# Fitting an antibody to the helical face of Syd

The helical site on Syd protein (SUKH-2) from Marinococcus posed a mixed chemical problem. Nonpolar side chains lay among acids and bases, so an antibody Fv had to cover greasy surface while leaving the nearby charges paired or solvated. All structures here, and all effects of mutations on binding, were computed rather than measured.

Target sequence: MDNSALYDEIRLHVGLAHDYSITPEGFLHYVMNAFQKYWPHKDLISLYVNKWTHFEWQDGDVHPVFTKEMDIQNGLLLLADIERTVFCCSEEGMYHWMLPFYDNEIFAGGIIVSREADMKELEKEEVWLLEEIMSFINAKLPNYM

Starting Fv: VH: QVQLQESGPGLVKPSETLSLTCTVSGFMDGFSTPHWVRQAPGKGLEWLGVIFPSGSAYYNTPFTSRLTISVDTSKNQFSLKLSSVTAADTAVYYCARYEPGEGDHWGQGTLVTVSS VL: EIVLTQSPDFQSVTPKEKVTITCRASQSVENLLHWYQQKPDQSPKLLIKHASILESGIPSRFSGSGSGTDFTLTINSLEAEDAATYYCQQFENLKSTFGQGTKLEIK

Computed backbone of the complex, before any changes:
């Protein structure tokens, strides 16, 4: 099975997520479903959203490092707000790639892709796909009521 | 607002290669899905293939040996080449692009006749 | 390879009546089935996406239902302008297919 075909399945179904939902929560749910169904690795994929007092897990794998609620002053989430791009960090023996997203310039949450640090980092093609997914979410999310 | 326009020769000789280009107004990102469809006179729609702006293409099974779809994102164009054509390849050829949130956009179609 | 079989191939219908067109897939396509309308000498026009979601600008007399392998397009109170050929399309994976089409004419 060619991983390139699986990445294109992700692109197809992430694109369709916009057509399935009239709410931002529904949209993100369908993005997560497409991502988790076709992602070809044993990575953990988690969705967190900004609840103003904390960041709260909404969908995907329950994260062993960041748990169901994260302090809003968590360094990872602060860096995501500043960088506004896909970035990688190491925490508690794992690599983490963060896909931050915004609702009309307000930091609304992120998707976190994580793997054990003894595994290879994501390849350039995979990081580019994460950038494309993040960019798509950011382009579509402000249009939800 | 998205407009697609097919271009290419309307007449192709048997055994030669049919070549068409679709020019798209507007930006093609990784989530738009450009594809080709054809319709022989008096017949139904036949899906030919799709290409992602990454360059990966996926073809309807009977065409995998004869069909090549390519994309040039710098020109907002994608193209079709169908080799070893016969009279059975005479059809109206449509380019189309799925745009998330707006659905499909279709060109007007171009008739390609395969004849000596 | 997923084959879509439509029924009927042809139907002549009286205005204001309800019309039902079916599409059967050779294997499950979940809800990733779409309906198109094509009038003579025109490009196909998307009516229904994902089995049941009406495309923007399409009259509410059109509706779609079904999942898995059996799908239905319904036109409630047929109008004269609805005379056309209708196609189902699946795009469950990276390869798509169309049904053979159903031609509607007005009596």
């Amino acid at each position: 099975m060619d991983n390139s075909a699986l990445y294109d399945e992700i692109r197809l179904h992430v694109g369709l997520a916009h057509d399935y939902s009239i709410t931002p929560e529904g949209f993100l749910h369908y993005v997560m479903n497409a991502f988790q169904k076709y992602w070809p690795h044993k990575d953990l994929i988690s969705l967190y959203v900004n609840k103003w007092t904390h960041f709260e897990w909404q969908d995907g794998d329950v994260h062993p490092v960041f748990t169901k609620e994260m302090d809003i002053q968590n360094g990872l989430l602060l860096l995501a707000d500043i960088e506004r791009t896909v970035f990688c960090c190491s925490e508690e023996g794992m690599y983490h790639w963060m896909l931050p997203f915004y609702d009309n310039e307000i930091f609304a949450g992120g998707i976190i892709v994580s793997r054990e640090a003894d595994m290879k980092e994501l390849e350039k093609e995979e990081v580019w796909l994460l950038e494309e997914i993040m960019s798509f979410i950011n382009a579509k999310l402000p249009n939800y009521m | 607002q998205v407009q697609l326009q097919e271009s290419g020769p309307g007449l192709v000789k048997p055994s030669e290669t049919l070549s068409l280009t679709c020019t798209v107004s507007g930006f093609m990102d990784g989530f738009s899905t450009p594809h080709w469809v054809r319709q022989a006179p008096g017949k139904g729609l036949e899906w030919l293939g799709v290409i992602f702006p990454s360059g990966s293409a996926y073809y309807n099974t009977p065409f995998t040996s004869r069909l090549t779809i390519s994309v040039d994102t710098s020109k907002n164009q994608f193209s079709l080449k169908l080799s070893s054509v016969t009279a059975a390849d005479t059809a109206v050829y449509y380019c189309a692009r799925y745009e998330p949130g707006e659905g499909d956009h279709w060109g007007q179609g171009t008739l390609v006749t395969v004849s000596s | 390879e997923i084959v879509l079989t439509q029924s009927p191939d042809f139907q002549s219908v009286t205005p204001k009546e309800k019309v039902t067109i079916t599409c059967r897939a050779s294997q499950s396509v979940e809800n990733l089935l779409h309906w198109y309308q094509q009038k003579p000498d025109q490009s196909p026009k998307l009516l229904i996406k994902h089995a049941s979601i009406l495309e923007s600008g399409i009259p509410s007399r059109f509706s779609g239902s079904g999942s898995g392998t059996d799908f239905t397009l319904t036109i409630n109170s047929l109008e004269a302008e609805d005379a056309a050929t209708y196609y189902c399309q699946q795009f469950e994976n990276l390869k798509s297919t169309f049904g053979q089409g159903t031609k509607l004419e007005i009596k």

Numbering is sequential along each chain and follows no antibody scheme. Binder residues are marked VH or VL, and unmarked residues belong to the target. Each variant was built from and compared with the working design, the best up to that point.

## 1. VL E30D

VL E30, in CDR-L1, formed a salt bridge with K37. For the VL E30D variant, predicted binding was about the same, and the mutation was not kept. The shorter aspartate still reached K37, suggesting that either acid could supply the charge.

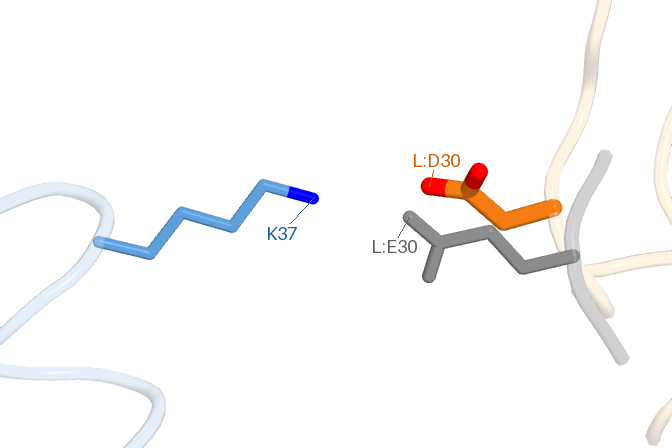
VL E30D beside K37, with the old side chain gray, the new one orange and the target blue. Only one of the repeated predictions is pictured each time, with dashes for its possible hydrogen bonds; only those that persist from model to model count as bonds in the text.

## 2. VH T33V/VL L32D

VH T33, in CDR-H1, grazed L12, while VL L32, in CDR-L1, rested against H13. This pair left the modelled interaction essentially alone and was set aside. The valine likewise grazed L12, and the aspartate gave up H13 for marginal contact with Y20. The leucine's packing therefore seemed dispensable.

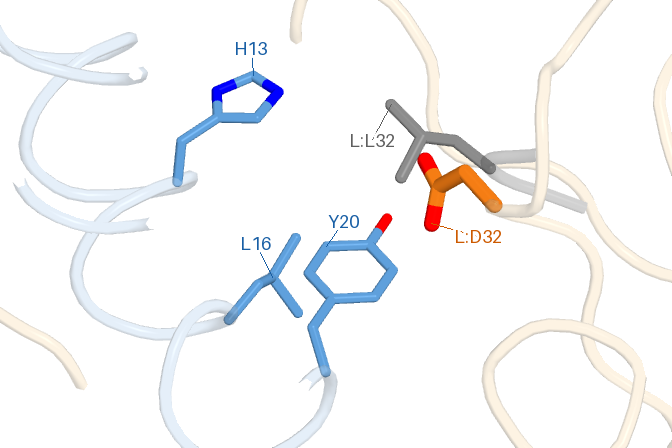
VL L32D with H13, L16 and Y20.

## 3. VH G30Y/T33E

In CDR-H1, VH G30 made slight contact with R11, as VH T33 did with L12. Introduced into the binder, these mutations gave a lower predicted affinity and were dropped. No reliable bound structure emerged. Lost glycine flexibility or a charge beside nonpolar L12 could have been responsible.

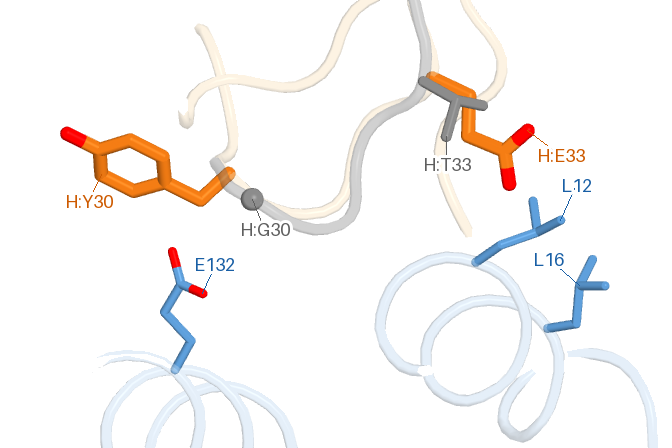
VH G30Y/T33E laid onto the earlier design's pose, with L12, L16 and E132.

## 4. VL E92Y/N93H

In CDR-L3, VL E92 only brushed K37, and VL N93 only brushed E9. This variant was predicted to bind better and became the working design.

The tyrosine packed against H13, made a backbone hydrogen bond to it and hydrogen-bonded to K37. The histidine lay against E9 and hydrogen-bonded to it. Together these contacts apparently outweighed the loss of a salt bridge between framework residue VL K49 and D19.

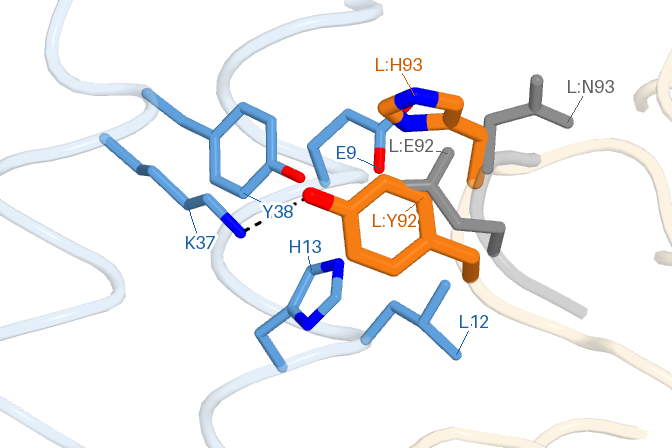
VL E92Y/N93H with E9, H13, K37 and Y38.

## 5. VH P100S/VL L94G

VH P100, in CDR-H3, sat against G15 and F136, with a backbone hydrogen bond to K140. VL L94, in CDR-L3, covered A5, D8 and E9. The thing to know about this pair is that it greatly weakened the computed interaction, so it was discarded.

The complex could not be placed with confidence. Both mutations removed nonpolar surface and probably loosened their loops, but their effects could not be separated.

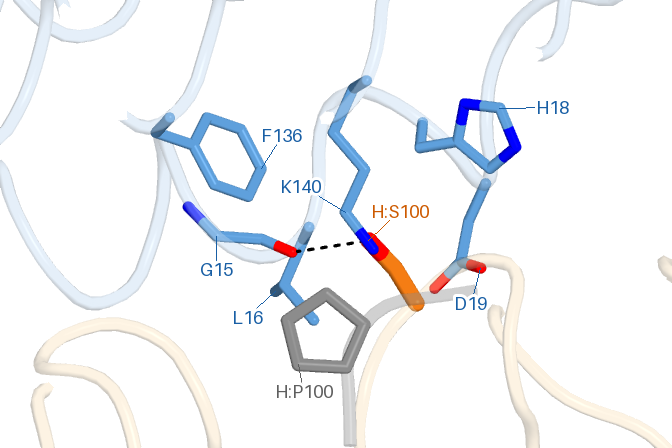
VH P100S with G15, F136 and K140.

## 6. VH S54R/VL Y92V

VH S54, in CDR-H2, scarcely reached D8, while VL Y92 engaged H13 and K37. Together, the mutations gave an improved predicted affinity, and both were carried forward.

The valine retained only the backbone hydrogen bond to H13, suggesting that the tyrosine ring was unnecessary. VL L32 gained packing against Y20. The arginine lay near R11, a normally repulsive pairing, so the contacts did not readily explain the gain.

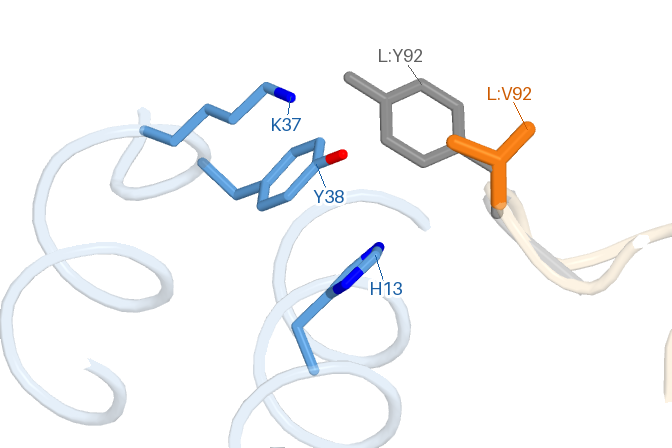
VL Y92V with H13, K37 and Y38.

## 7. VH Y58L/VL H50Q

VH Y58, in CDR-H2, lay across A5 and D8 and hydrogen-bonded to D8. VL H50, in CDR-L2, contacted L16, D19 and Y20. For this variant, predicted binding was far worse, and neither mutation was kept.

No dependable pose was found. Removing two flat rings and the tyrosine hydroxyl plausibly cost both packing and a partner for the target's acid.

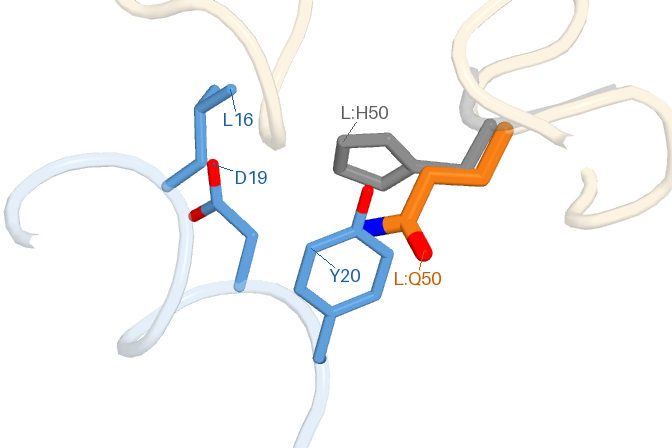
VL H50Q laid onto the earlier design's pose, with L16, D19 and Y20.

## 8. VH F31Y/F52S

VH F31, in CDR-H1, nestled among R11, V14, G15, E132, I133 and F136. VH F52, in CDR-H2, covered D8, R11 and L12. These mutations sharply weakened the modelled interaction and were dropped.

The bound arrangement was uncertain. An added hydroxyl may have fitted poorly in the largely nonpolar pocket, or serine may have been too small to replace a ring.

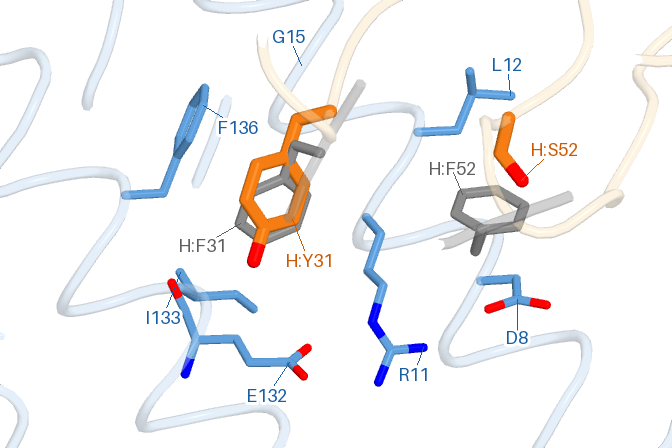
VH F31Y/F52S with D8, R11, L12, I133 and F136.

## 9. VL L94F

VL L94 now packed against A5, D8, E9 and L12, with a backbone hydrogen bond to E9. Introduced alone, VL L94F compromised the predicted affinity, so leucine stayed.

Phenylalanine retained only packing against E9, and VH P100 lost its hydrogen bond to K140. The rigid ring probably followed the helix surface less well than branched leucine did.

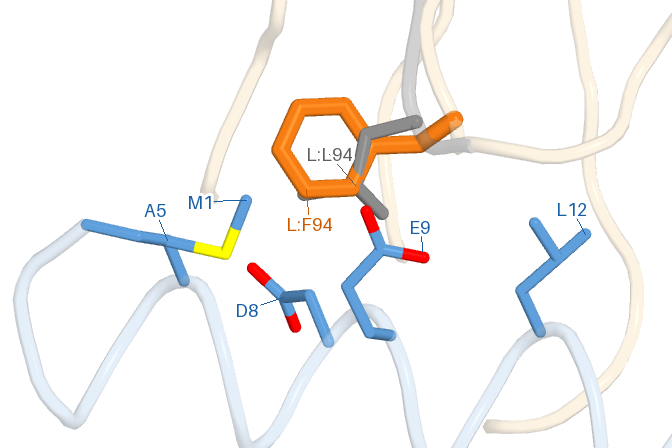
VL L94F with A5, D8, E9 and L12.

## 10. VH F52P

The ring of VH F52 lay over D8, R11 and L12. The proline variant was computed to bind far worse and was discarded.

Proline hardly reached D8. Nearby, VH S56 lost its hydrogen bond to D8, and VH Y58 its contact with A5. The phenylalanine thus appeared to support the wider CDR-H2 interface, although proline may also have distorted the backbone.

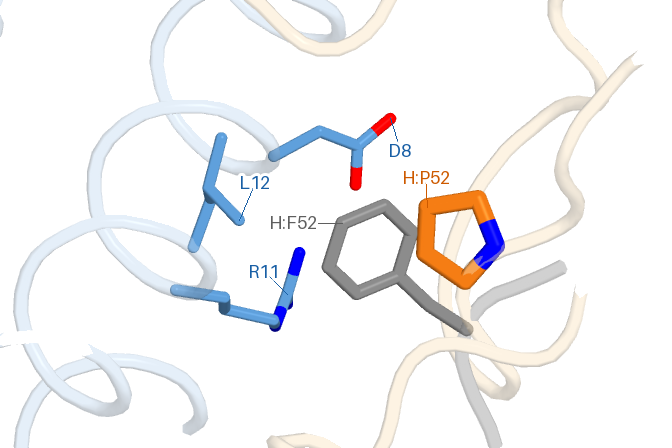
VH F52P with D8, R11 and L12.

## 11. VH F31M/VL L32Q

VH F31 occupied the pocket around V14, I133 and F136, while VL L32 leaned on L16 and Y20. This pair left the predicted interaction about where it was and was not adopted.

Methionine preserved the ring's contacts except G15, probably because it was nonpolar and flexible. Glutamine only skimmed L16 and Y20, while VL H50 gained a hydrogen bond to D19.

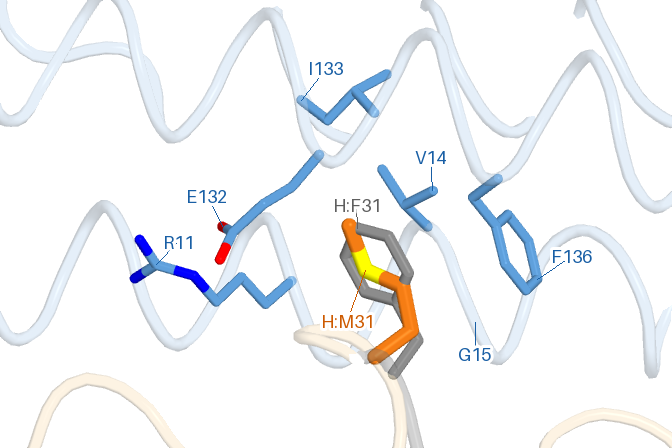
VH F31M with R11, V14, G15, E132, I133 and F136.

## 12. VH P100Y

VH P100 contacted G15 and F136 and bonded to K140 through its backbone. With tyrosine introduced, the expected affinity was roughly conserved, and proline stayed.

Tyrosine packed against G15 and L16, giving up F136 and K140. VH Y98 lost contact with L16, while VL F91 gained contact with L12. The exchanges seemed to balance.

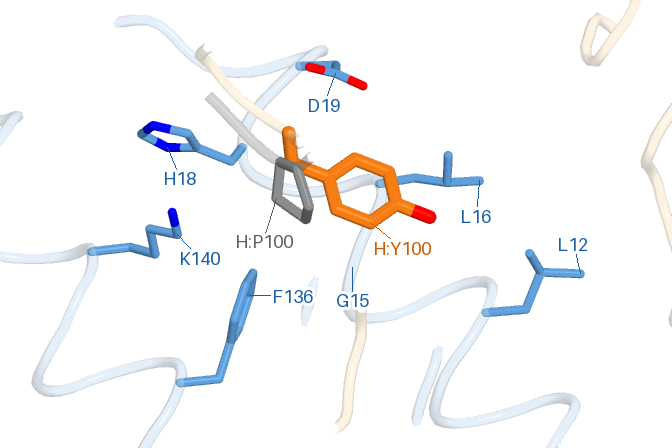
VH P100Y with G15, L16, F136 and K140.

## 13. VH F31I/R54I

VH F31 filled its pocket, and VH R54 lay near the like charge of R11. For this variant, modelled binding was far worse, and the working design stood.

No trustworthy pose was obtained. Isoleucine, branched close to the backbone, may have fitted the pocket less well than phenylalanine or methionine. Alternatively, the arginine may have contributed more than its contacts suggested.

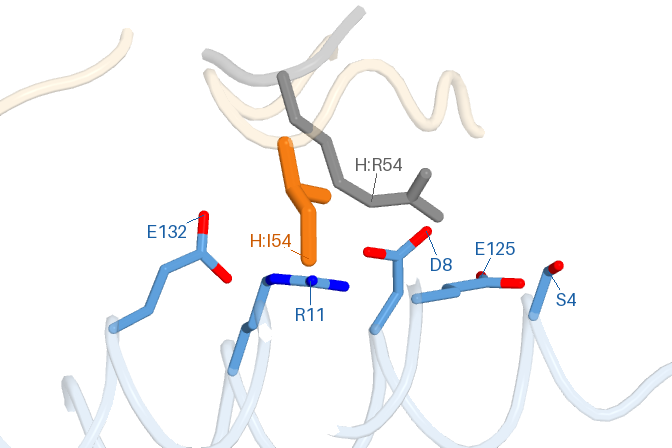
VH R54I laid onto the earlier design's pose, with S4, D8, R11, E125 and E132.

## 14. VH P53K

VH P53, in CDR-H2, had no persistent contact with the target. The thing to know about VH P53K is that it strengthened the predicted interaction, and it was kept.

Lysine made no lasting contact either, but neighbouring VH R54 gained a hydrogen bond to the backbone of S4. The benefit was probably indirect, perhaps because the loop could adjust once proline was gone.

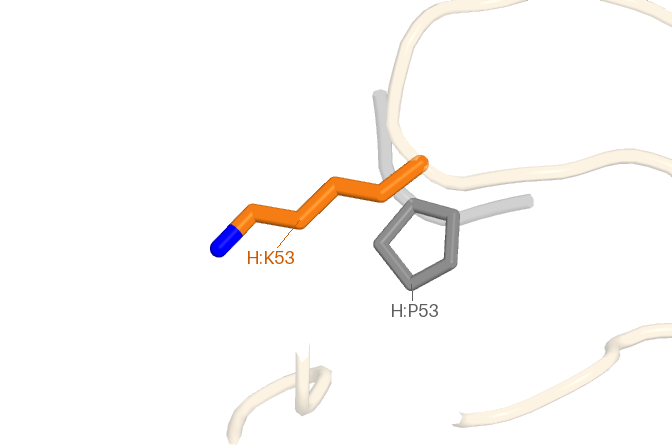
VH P53K, with no target residue close enough to be drawn.

## What the target wanted

The best design combined VH P53K/S54R with VL E92V/N93H. It had a confidently modelled interface and was predicted to bind far better than the start.

Final Fv: VH: QVQLQESGPGLVKPSETLSLTCTVSGFMDGFSTPHWVRQAPGKGLEWLGVIFKRGSAYYNTPFTSRLTISVDTSKNQFSLKLSSVTAADTAVYYCARYEPGEGDHWGQGTLVTVSS VL: EIVLTQSPDFQSVTPKEKVTITCRASQSVENLLHWYQQKPDQSPKLLIKHASILESGIPSRFSGSGSGTDFTLTINSLEAEDAATYYCQQFVHLKSTFGQGTKLEIK

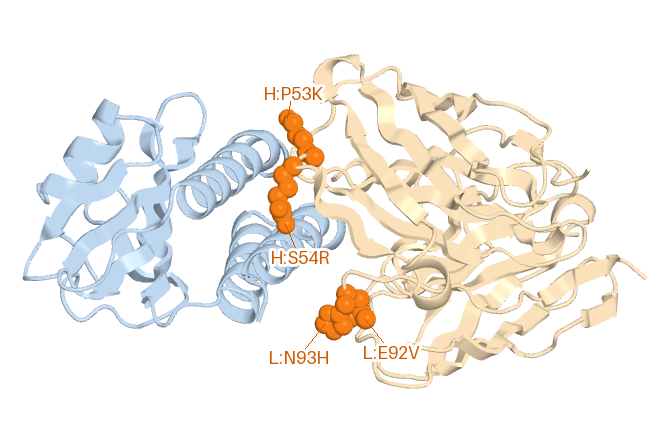
The final complex, with the target pale blue, the binder pale orange and side chains that differ from the start as orange spheres.

The predictions favored close nonpolar packing: phenylalanine at VH 52 over D8, R11 and L12, leucine at VL 94 along the same stretch, and phenylalanine at VH 31 against V14, I133 and F136. Methionine also served at VH 31 in a paired mutation. The rings of VH Y58 and VL H50 appeared worth keeping, although they were only replaced together.

Around this core, the favored design gave the target's charges polar partners. D8 formed a salt bridge with VH R54 and hydrogen bonds with VH S56 and VH Y58. E9 paired with VL H93, K37 with an acid at VL 30, and D19 with VH Y98, the VH G101 backbone and VL K49. VL 92 bonded to H13 through its backbone, VL 32 tolerated polar replacements, and VH 100 accepted proline or tyrosine.

The predictions argued against proline at VH 52 and phenylalanine at VL 94, and preferred lysine to proline at VH 53. With less certainty about the individual culprits, they also disfavored tyrosine or isoleucine at VH 31, added bulk and charge at VH 30 and VH 33, and trimming well-packed side chains to serine or glycine.